Design review of an antibody Fv against Darcynin 1

The starting Fv covered a mixed surface on Darcynin 1, a protein from Actinomycetes. A largely nonpolar stretch of helix led into a loop bearing proline and arginine, and then into a short strand, with acidic residues on neighbouring loops. The heavy chain (HC) lay over the helix and strand, the light chain (LC) faced the acidic side, and both met at the central loop. All structures and outcomes described here were computed from predictions of the binding interface, and none was measured.

Target sequence: MINEAAATETRFVVFVHLTALPSWLRLPHERRAAVRADELLTAFAAHPRIHTQWIDVESYSAASSDILIAHVTDLADWNLLFEKLRDTSFFSEPYFRVDQILVGIEDGYRAAETGAGAA

Starting Fv: VH: EVQLVESGGGLVQPGGSLRLSCAASGFTIIDYHMNWVRQAPGKGLEWVSYINANYDFSYYADSVKGRFTISRDNAKNSLYLQMNSLRAEDTAVYYCARLVFNPLDGTYDDREYYWGQGTLVTVSS VL: DIVMTQSPLSLPVTPGEPASISCRSSQSLLLSNGKNVVDWYLQKPGQSPQLLIYLASNRASGVPDRFSGSGSGTDFTLKISRVEAEDVGVYYCMQDLIGVTFGQGTRLEIK

Computed backbone of the complex, before any changes:
């Protein structure tokens, strides 16, 4: 039997690949912490239905310094969150450049195989 | 059996500090967003703060930002609220809660939501 | 912030009669998938809140079928088809689409 308790909504995972810019790297650490708390976390808090993770990948990637991962059940909700992020100094100064955005459907392969049993 | 038990409430003067605790049993607290919600005497419910599942990202209502700090101790399976610069309007019963929507996996499990019994904080001269 | 406004704030009812509680949001709570992000809670005297309805119209497990929720966008209603003595308490609507906001509460009392 397919996981009936977990099958109520399509789940998306958004990956935002980011590069920290010199303007960010020149900030003292206490200033970076303040910008993060006052702007980034405030935006995330406005969207309690989106689970976010901020991952430092600089030591393991030549292409990007950071990845923002978001678990989303409604892409319109994600669009509203991302619009808030665009208005923060993270992207308006800017402190970061968006390198790539990937949007995946979590378990999309499994959902296609199990659609007949999900009812 | 799942339980959330708040403690640490009491009487404190304006400008003072207090630390609330919430001991969880029956589930692993790091796997869920955990919330503080308060209720002033004779008033309605007001969300205060939550801490992100698996990460120490913390979110606060504007009314408490800069004064309150939410945290957890995974080894003790406990949630905390450090309250500084307390004001009379912070007087309330404080509940810790795991709400019904799980944003990590996008599910509503209407049998897996939990509220504690609350702990009273009184801020007065 | 999304403001949730409940009406009425006090609701005296005769046992066996229907009751209806309105909740209006300052912004639409309708998702692109057709679901509305509104949950209803009941706080009985001396107790912590308990979930009645989630996503505007889904009755939570163990909640009697005399409770129902409806509405879309900005206007939502909780109905009790036949009020019983055990239904006494304060009813809250809640949204968690943008921030987390509760209505002011509706106190249901037996006449």
């Amino acid at each position: 039997m397919i996981n009936e308790a977990a099958a109520t909504e399509t789940r998306f995972v958004v990956f935002v690949h980011l590069t920290a810019l010199p303007s960010w790297l020149r900030l003292p650490h206490e200033r970076r912490a303040a910008v993060r708390a006052d702007e980034l976390l405030t935006a995330f808090a406005a969207h309690p239905r989106i689970h976010t993770q901020w991952i430092d990948v600089e030591s393991y990637s030549a292409a990007s310094s950071d990845i923002l991962i978001a678990h989303v059940t409604d892409l319109a909700d994600w669009n509203l969150l991302f619009e808030k992020l665009r208005d923060t100094s993270f992207f308006s100064e800017p402190y970061f450049r968006v390198d790539q955005i990937l949007v995946g459907i979590e378990d999309g392969y499994r959902a296609a195989e199990t659609g007949a049993g999900a009812a | 059996e799942v339980q959330l038990v708040e403690s640490g409430g009491g009487l404190v003067q304006p400008g003072g500090s207090l630390r609330l605790s919430c001991a969880a049993s029956g589930f692993t607290i790091i796997d869920y967003h955990m919330n503080w919600v308060r209720q002033a005497p004779g008033k309605g419910l007001e969300w205060v703060s939550y801490i992100n599942a698996n990460y120490d990202f913390s979110y606060y209502a504007d009314s408490v930002k800069g004064r309150f700090t939410i945290s957890r101790d995974n080894a003790k399976n406990s949630l905390y609220l450090q309250m500084n610069s307390l004001r009379a309007e912070d007087t309330a019963v404080y509940y810790c809660a795991r709400l019904v929507f799980n944003p990590l996996d996008g599910t509503y499990d209407d049998r897996e939501y939990y509220w504690g019994q609350g702990t009273l904080v009184t801020v007065s001269s | 912030d999304i403001v949730m406004t409940q009406s009425p704030l006090s609701l005296p009812v005769t046992p066996g009669e229907p009751a209806s509680i309105s909740c209006r949001s300052s912004q639409s709570l309708l998702l692109s998938n057709g679901k509305n992000v509104v949950d209803w809670y009941l706080q009985k005297p001396g107790q912590s809140p308990q979930l009645l309805i989630y996503l505007a119209s889904n009755r939570a497990s163990g909640v009697p079928d005399r409770f129902s929720g409806s509405g879309s966008g900005t206007d939502f209603t909780l109905k009790i088809s036949r009020v019983e003595a055990e239904d006494v308490g304060v009813y809250y609507c809640m949204q968690d689409l943008i921030g987390v906001t509760f209505g002011q509460g509706t106190r249901l009392e037996i006449k």

Numbering runs sequentially along each chain, without an antibody numbering scheme. Binder residues are marked HC or LC, and unmarked residues belong to the target. Each candidate was made from the best design so far, the incumbent, and compared with it.

1. The sequence containing HC H33T + HC Y50V + LC L31H was predicted to bind the target far more loosely. In the incumbent, HC His33 lay against His51, HC Tyr50 against Pro48 and LC Leu31 against Asp74. The candidate could not be placed reliably, so its contacts were unknown. Replacing two rings with short, branched side chains may have left gaps around the central loop, but no substitution was tested alone. None was kept.

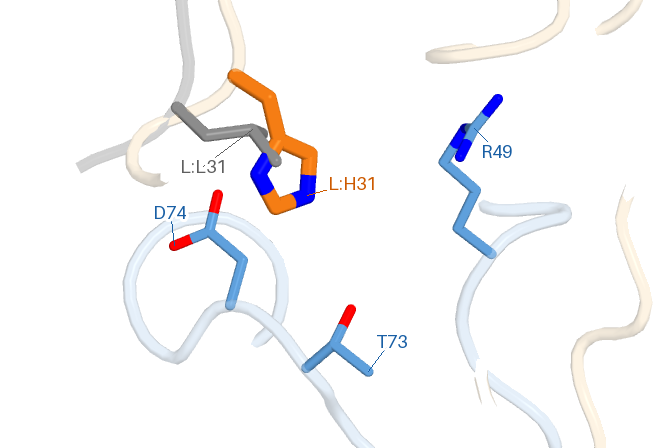
LC L31H is shown near Arg49, Thr73 and Asp74, with the old side chain gray, the new one orange and target residues blue. Dashes in these pictures mark polar contacts in a single prediction; the description keeps to bonds found in a majority of the models.

2. Next came HC Y55R + HC Y108F, which greatly worsened predicted binding. HC Tyr55 had hydrogen-bonded to Gln53 and rested against it and Ile55, while HC Tyr108 had both touched and hydrogen-bonded to Arg49. No dependable model of the new complex emerged. A flexible, charged arginine was plausibly a poor replacement for a ring against the strand, although its effect could not be separated from that of HC Y108F. The starting design stayed.

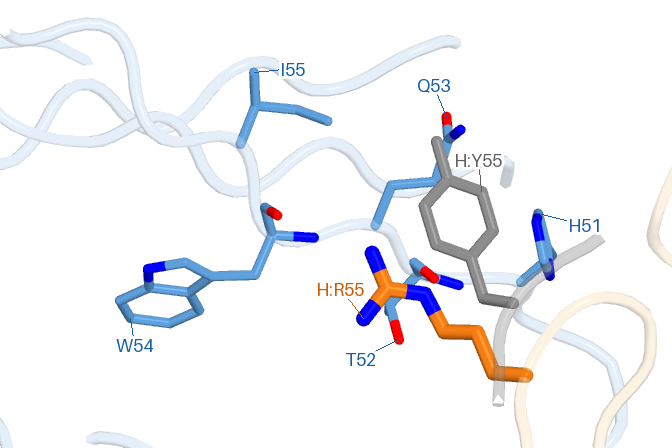
HC Y55R is shown beside the target stretch from His51 to Ile55.

3. Modelled binding by the LC S32H + LC L97T variant trailed that of the incumbent by a wide margin. LC Ser32, in CDR-L1, had hydrogen-bonded to Asp74 through both backbone and side chain, whereas LC Leu97 had only grazed the target. The candidate's position was uncertain, but a bulky histidine may have disrupted the close fit between serine and carboxylate. Both substitutions were dropped.

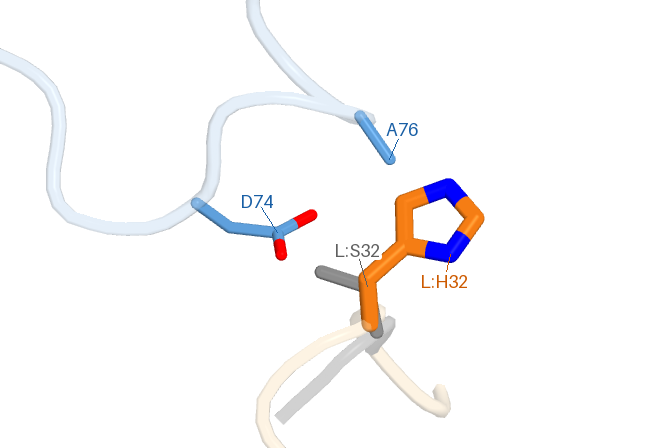
LC S32H is shown near Asp74 and Ala76, with the variant laid onto the earlier design's pose.

4. In the presence of HC L104K + LC S32G, predicted binding appeared diminished. HC Leu104, in CDR-H3, had covered His51, and LC Ser32 had offered its hydroxyl to Asp74. With no trustworthy structure for the candidate, the explanation rested on chemistry: glycine removed that hydroxyl, and lysine put a charge where a nonpolar side chain had sat. Either could have contributed, and the incumbent stood.

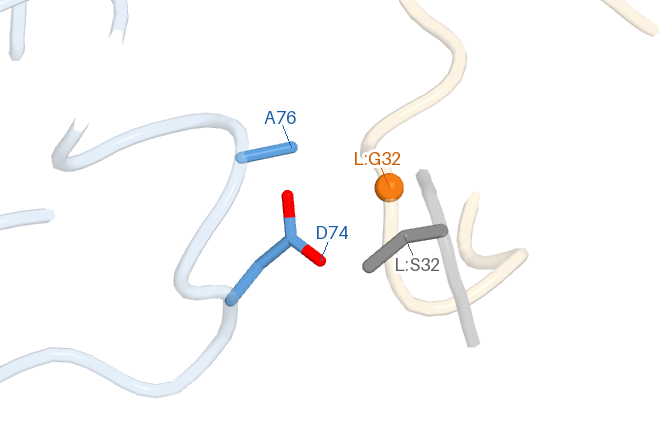
LC S32G is shown with Asp74 and Ala76, the variant superimposed on the earlier design's pose.

5. The sequence containing HC N52H + LC D96Y + LC G99F was computed to bind more loosely. HC Asn52 had hydrogen-bonded to His51 and the Thr52 backbone. In CDR-L3, LC Asp96 had formed a salt bridge with Arg49, and LC Gly99 a backbone-to-backbone hydrogen bond with Ala46. The new contacts could not be established. Tyrosine removed the charge that complemented Arg49, and the added rings may have crowded the central loop. Nothing was carried forward.

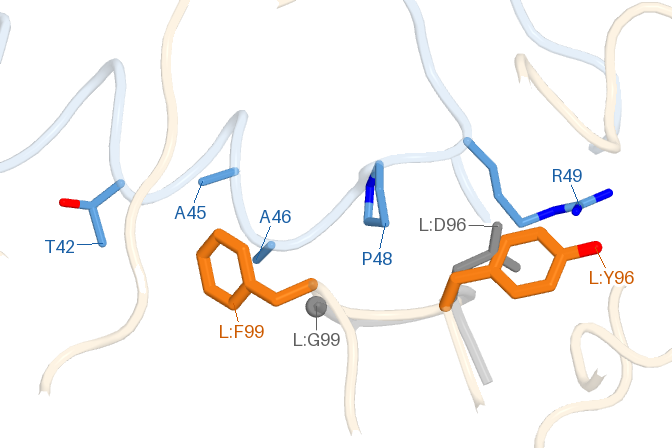
LC G99F + LC D96Y are shown on the earlier design's pose, near Thr42, Ala45, Ala46, Pro48 and Arg49.

6. Next came HC N52M + HC A53P + HC Y55F, all in CDR-H2, which improved predicted binding. HC Met52 gave up the asparagine's hydrogen bonds and settled against Phe44 and Ala45. HC Phe55 met Leu41, Phe44 and Thr52 in place of Gln53 and Ile55, while HC Pro53, like the alanine before it, only brushed His51. Nearby, HC His33 reached Pro48, and HC Tyr50 gained packing and a hydrogen bond at Ala45, although HC Phe57 and HC Tyr59 lost some contact with the helix. Nonpolar side chains probably suited this helical face, but the credit belonged to the set. This candidate became the incumbent.

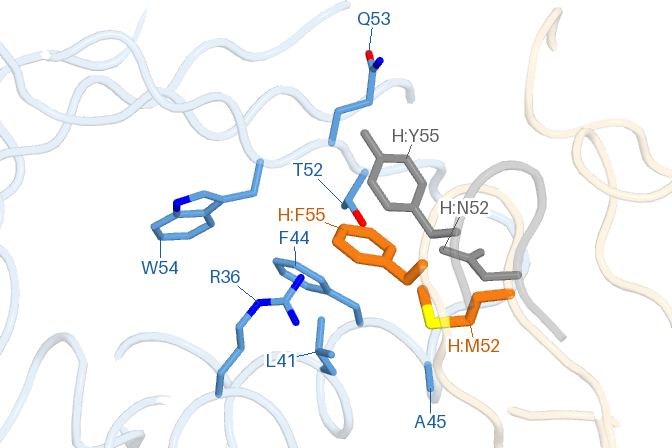
HC Y55F + HC N52M are shown near Leu41, Phe44, Ala45, Thr52 and Gln53, with the old binder laid onto the new pose.

7. Predicted binding by the HC F57L + LC I98F variant fell far behind that of the incumbent. HC Phe57 had spread across Ala37, Leu41, Thr42 and Ala45, and LC Ile98 had touched His47. The candidate found no convincing placement. Leucine may have been too small to cover the helix as the ring did, though this pair alone could not assign the loss. The incumbent was retained.

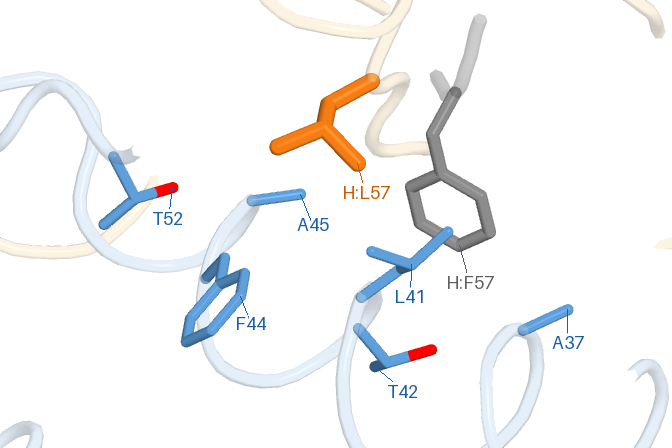
HC F57L is shown with Ala37, Leu41, Thr42, Phe44, Ala45 and Thr52.

8. With HC Y108S + LC L31R present, modelled binding appeared enhanced. Where LC Leu31 had simply rested against Asp74, LC Arg31 formed a salt bridge with Asp77. HC Ser108 touched Thr8, giving up the tyrosine's contacts with Arg49. Elsewhere, HC Phe55 reached Trp54, HC Val100 reached Pro48 and HC Pro103 reached His51. HC Tyr50 lost its packing at Ala45, HC Thr107 left Thr8, and the HC Asp105 backbone released Arg11. A positive charge facing the acidic patch was a plausible benefit, as was a resettling of CDR-H3. Both substitutions were carried forward.

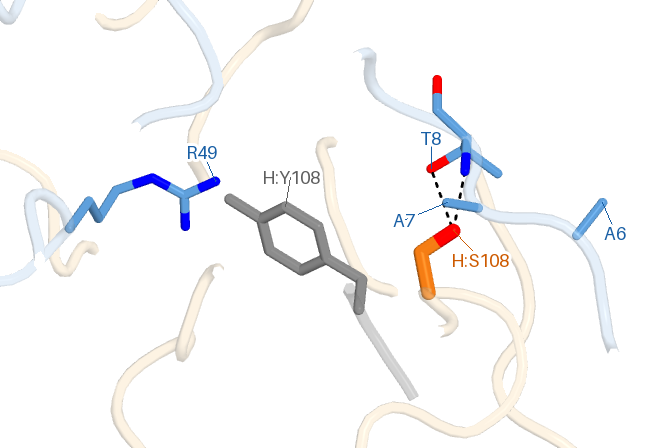
HC Y108S is shown with Ala6, Ala7, Thr8 and Arg49.

9. The sequence containing HC L104Y + HC G106P + LC N33I was predicted to hold the target more loosely. HC Tyr104 kept the leucine's contacts with His51 and His71, and HC Pro106, like the glycine, scarcely met Arg11. LC Ile33 still touched Asp74 but lost the asparagine's hydrogen bonds to Glu9, Thr73 and Asp74. Among other shifts, Glu9 lost its salt bridge with HC Arg111 and came close to the like charge of HC Asp110. These polar losses probably outweighed new hydrogen bonds to Pro48 and Arg11. The candidate was set aside.

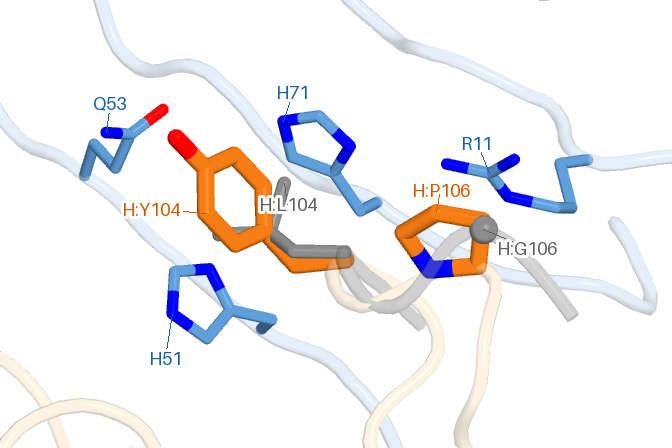
HC L104Y + HC G106P are shown with Arg11, His51, Gln53 and His71.

10. The next set was HC F55Y + HC F101E + LC V37L, which worsened computed binding. HC Tyr55 gained hydrogen bonds to Thr52 but no longer lay against Gln53 or Trp54. HC Phe101 had covered Arg49 and Thr73, whereas HC Glu101 made no lasting contact, despite a charge opposite to that of Arg49. LC Leu37 kept the valine's contact with Arg49. The HC Arg111 salt bridge and some LC Asn33 hydrogen bonds also disappeared. Losing the ring over Arg49 was one likely cost, and the incumbent remained.

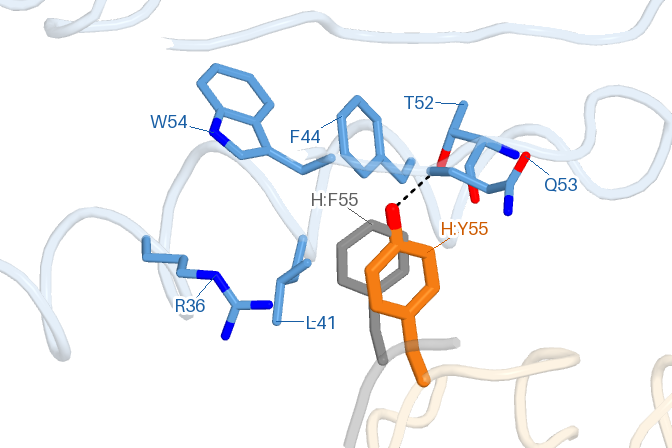
HC F55Y is shown with Arg36, Leu41, Phe44, Thr52, Gln53 and Trp54.

11. Expected binding by the HC F101W + LC D96T variant trailed that of the incumbent. HC Trp101 preserved the contacts with Arg49 and Thr73 and extended to Glu9, but LC Thr96 lost the aspartate's salt bridge and hardly reached Arg49. Glu9 also lost its polar links to HC Arg111 and LC Asn33. New contacts elsewhere, at Ala45, Arg49 and Arg11, apparently did not offset the poorer charge pairing. Neither substitution was kept.

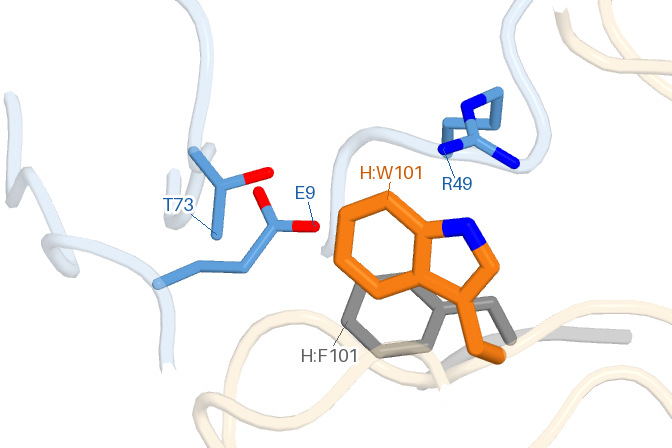
HC F101W is shown with Glu9, Arg49 and Thr73.

12. In the presence of HC Y59N + HC S108T, predicted binding appeared essentially unaffected. HC Asn59 exchanged the tyrosine's packing against Ala45 for a hydrogen bond to that residue's backbone. HC Thr108 did not maintain the serine's contact with Thr8, while the HC Leu104 backbone gained a hydrogen bond to Arg11. These small changes may have balanced out, or mattered little. The incumbent stayed.

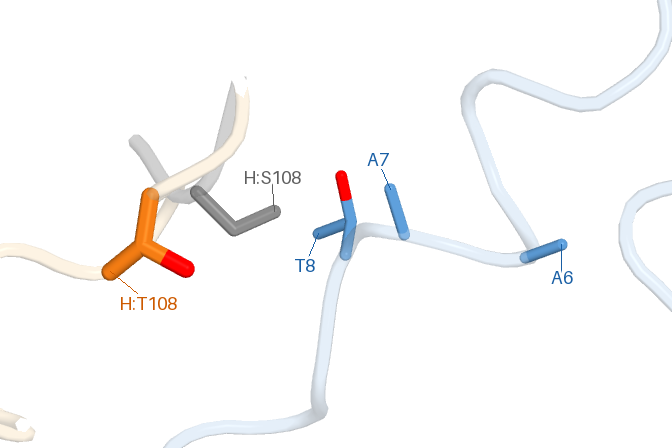
HC S108T is shown with Ala6, Ala7 and Thr8.

13. The sequence containing HC S108K + LC N33V + LC D96L was modelled as binding far more loosely. HC Ser108 had touched Thr8, LC Asn33 had hydrogen-bonded to Glu9, Thr73 and Asp74, and LC Asp96 had paired with Arg49. The new complex was too uncertain to read. Valine and leucine side chains could not supply those polar interactions, which probably contributed, while the lysine's effect was unknown. The set was discarded.

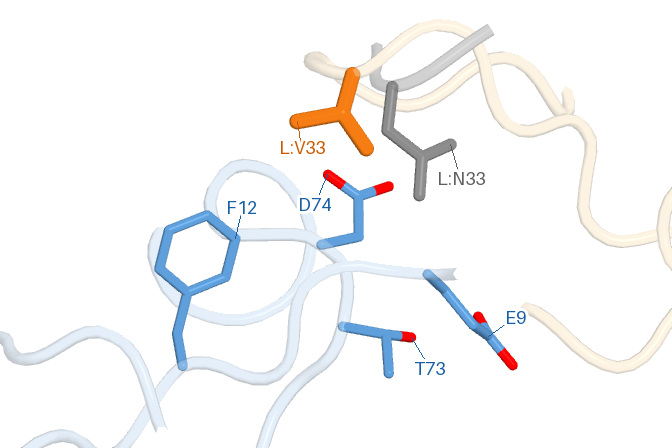
LC N33V is shown with Glu9, Phe12, Thr73 and Asp74.

14. Then came LC L97F + LC I98F, which improved predicted binding. Both CDR-L3 residues had only skimmed the target in the incumbent. Now LC Phe97 lay against Asp77 and LC Phe98 against Ala46, and HC His33 gained a hydrogen bond to the Pro48 backbone. The larger rings seemed to fill space that the aliphatic side chains had left open, although their separate contributions were unresolved. The pair joined the incumbent.

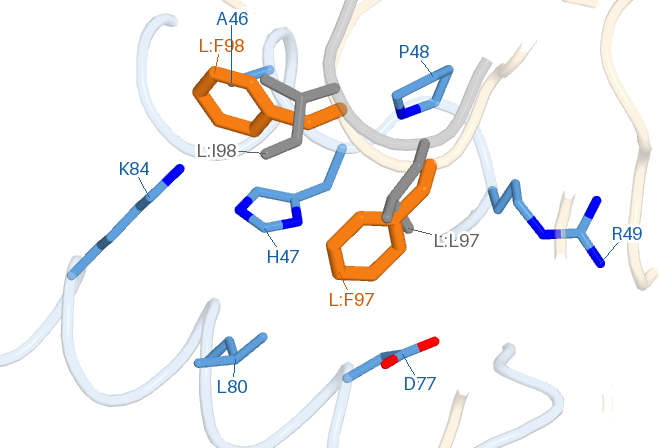
LC L97F + LC I98F are shown with Ala46 to Arg49, Asp77, Leu80 and Lys84.

15. Computed binding by the HC F57L + LC V37L variant fell far short of the incumbent's. HC Phe57 had covered the helical face between Ala37 and Ala45, and LC Val37 had touched Arg49. No reliable arrangement was found for the candidate. HC F57L had also accompanied the large loss in candidate 7, whereas LC Leu37 had preserved its contact in candidate 10. That pointed to the missing ring without proving it responsible. The incumbent was unchanged.

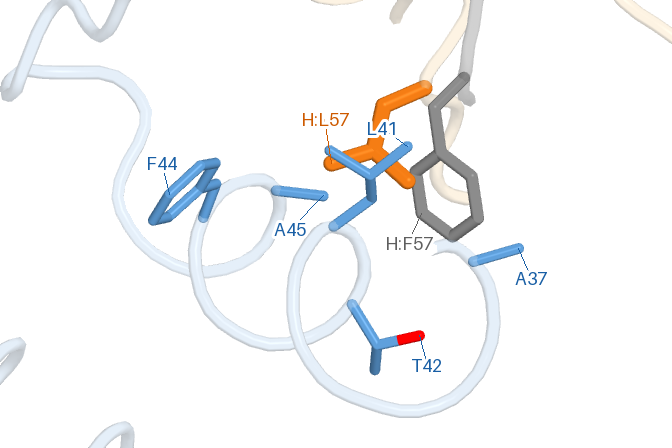
HC F57L is shown on the earlier design's pose, with Ala37, Leu41, Thr42, Phe44 and Ala45.

The best design overall was candidate 14, carrying HC N52M + HC A53P + HC Y55F + HC Y108S + LC L31R + LC L97F + LC I98F. It was predicted to bind far better than the starting Fv, with moderate confidence in the modelled interface.

Final Fv: VH: EVQLVESGGGLVQPGGSLRLSCAASGFTIIDYHMNWVRQAPGKGLEWVSYIMPNFDFSYYADSVKGRFTISRDNAKNSLYLQMNSLRAEDTAVYYCARLVFNPLDGTSDDREYYWGQGTLVTVSS VL: DIVMTQSPLSLPVTPGEPASISCRSSQSLLRSNGKNVVDWYLQKPGQSPQLLIYLASNRASGVPDRFSGSGSGTDFTLKISRVEAEDVGVYYCMQDFFGVTFGQGTRLEIK

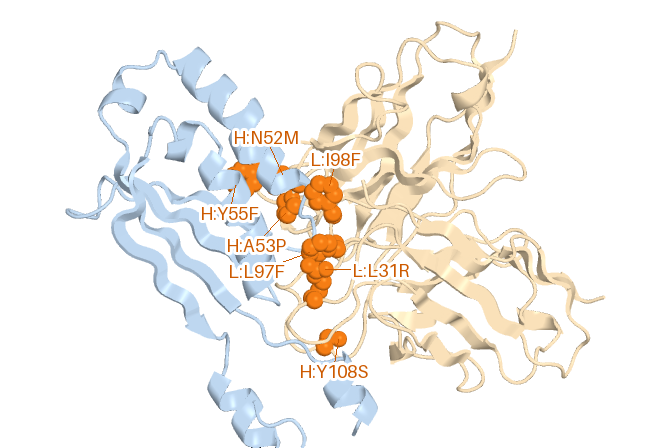
The whole final complex is shown with the target pale blue, the binder pale orange and side chains that differ from the start as orange spheres.

Because substitutions always came in groups, preferences at single positions remained inferences. Over the helical face around Leu41, Phe44 and Ala45, the predictions favored a nonpolar CDR-H2, with HC Met52, HC Phe55 and the ring of HC Phe57. Along the central loop and strand, they favored HC His33 and HC Tyr50 against Pro48, HC Leu104 against His51, and the aromatic HC Phe101 together with the acidic LC Asp96 at Arg49. At the acidic patch of Glu9, Asp74 and Asp77, they favored small hydrogen-bonding side chains, LC Ser32 and LC Asn33, alongside the positive charges of LC Arg31 and HC Arg111. Aromatic bulk suited LC positions 97 and 98, while HC positions 59 and 108 tolerated small polar residues. The predictions argued against shrinking the rings that covered the helix and central loop, putting charges at HC positions 55, 101 or 104, and removing the light chain's polar partners for Arg49 and Asp74.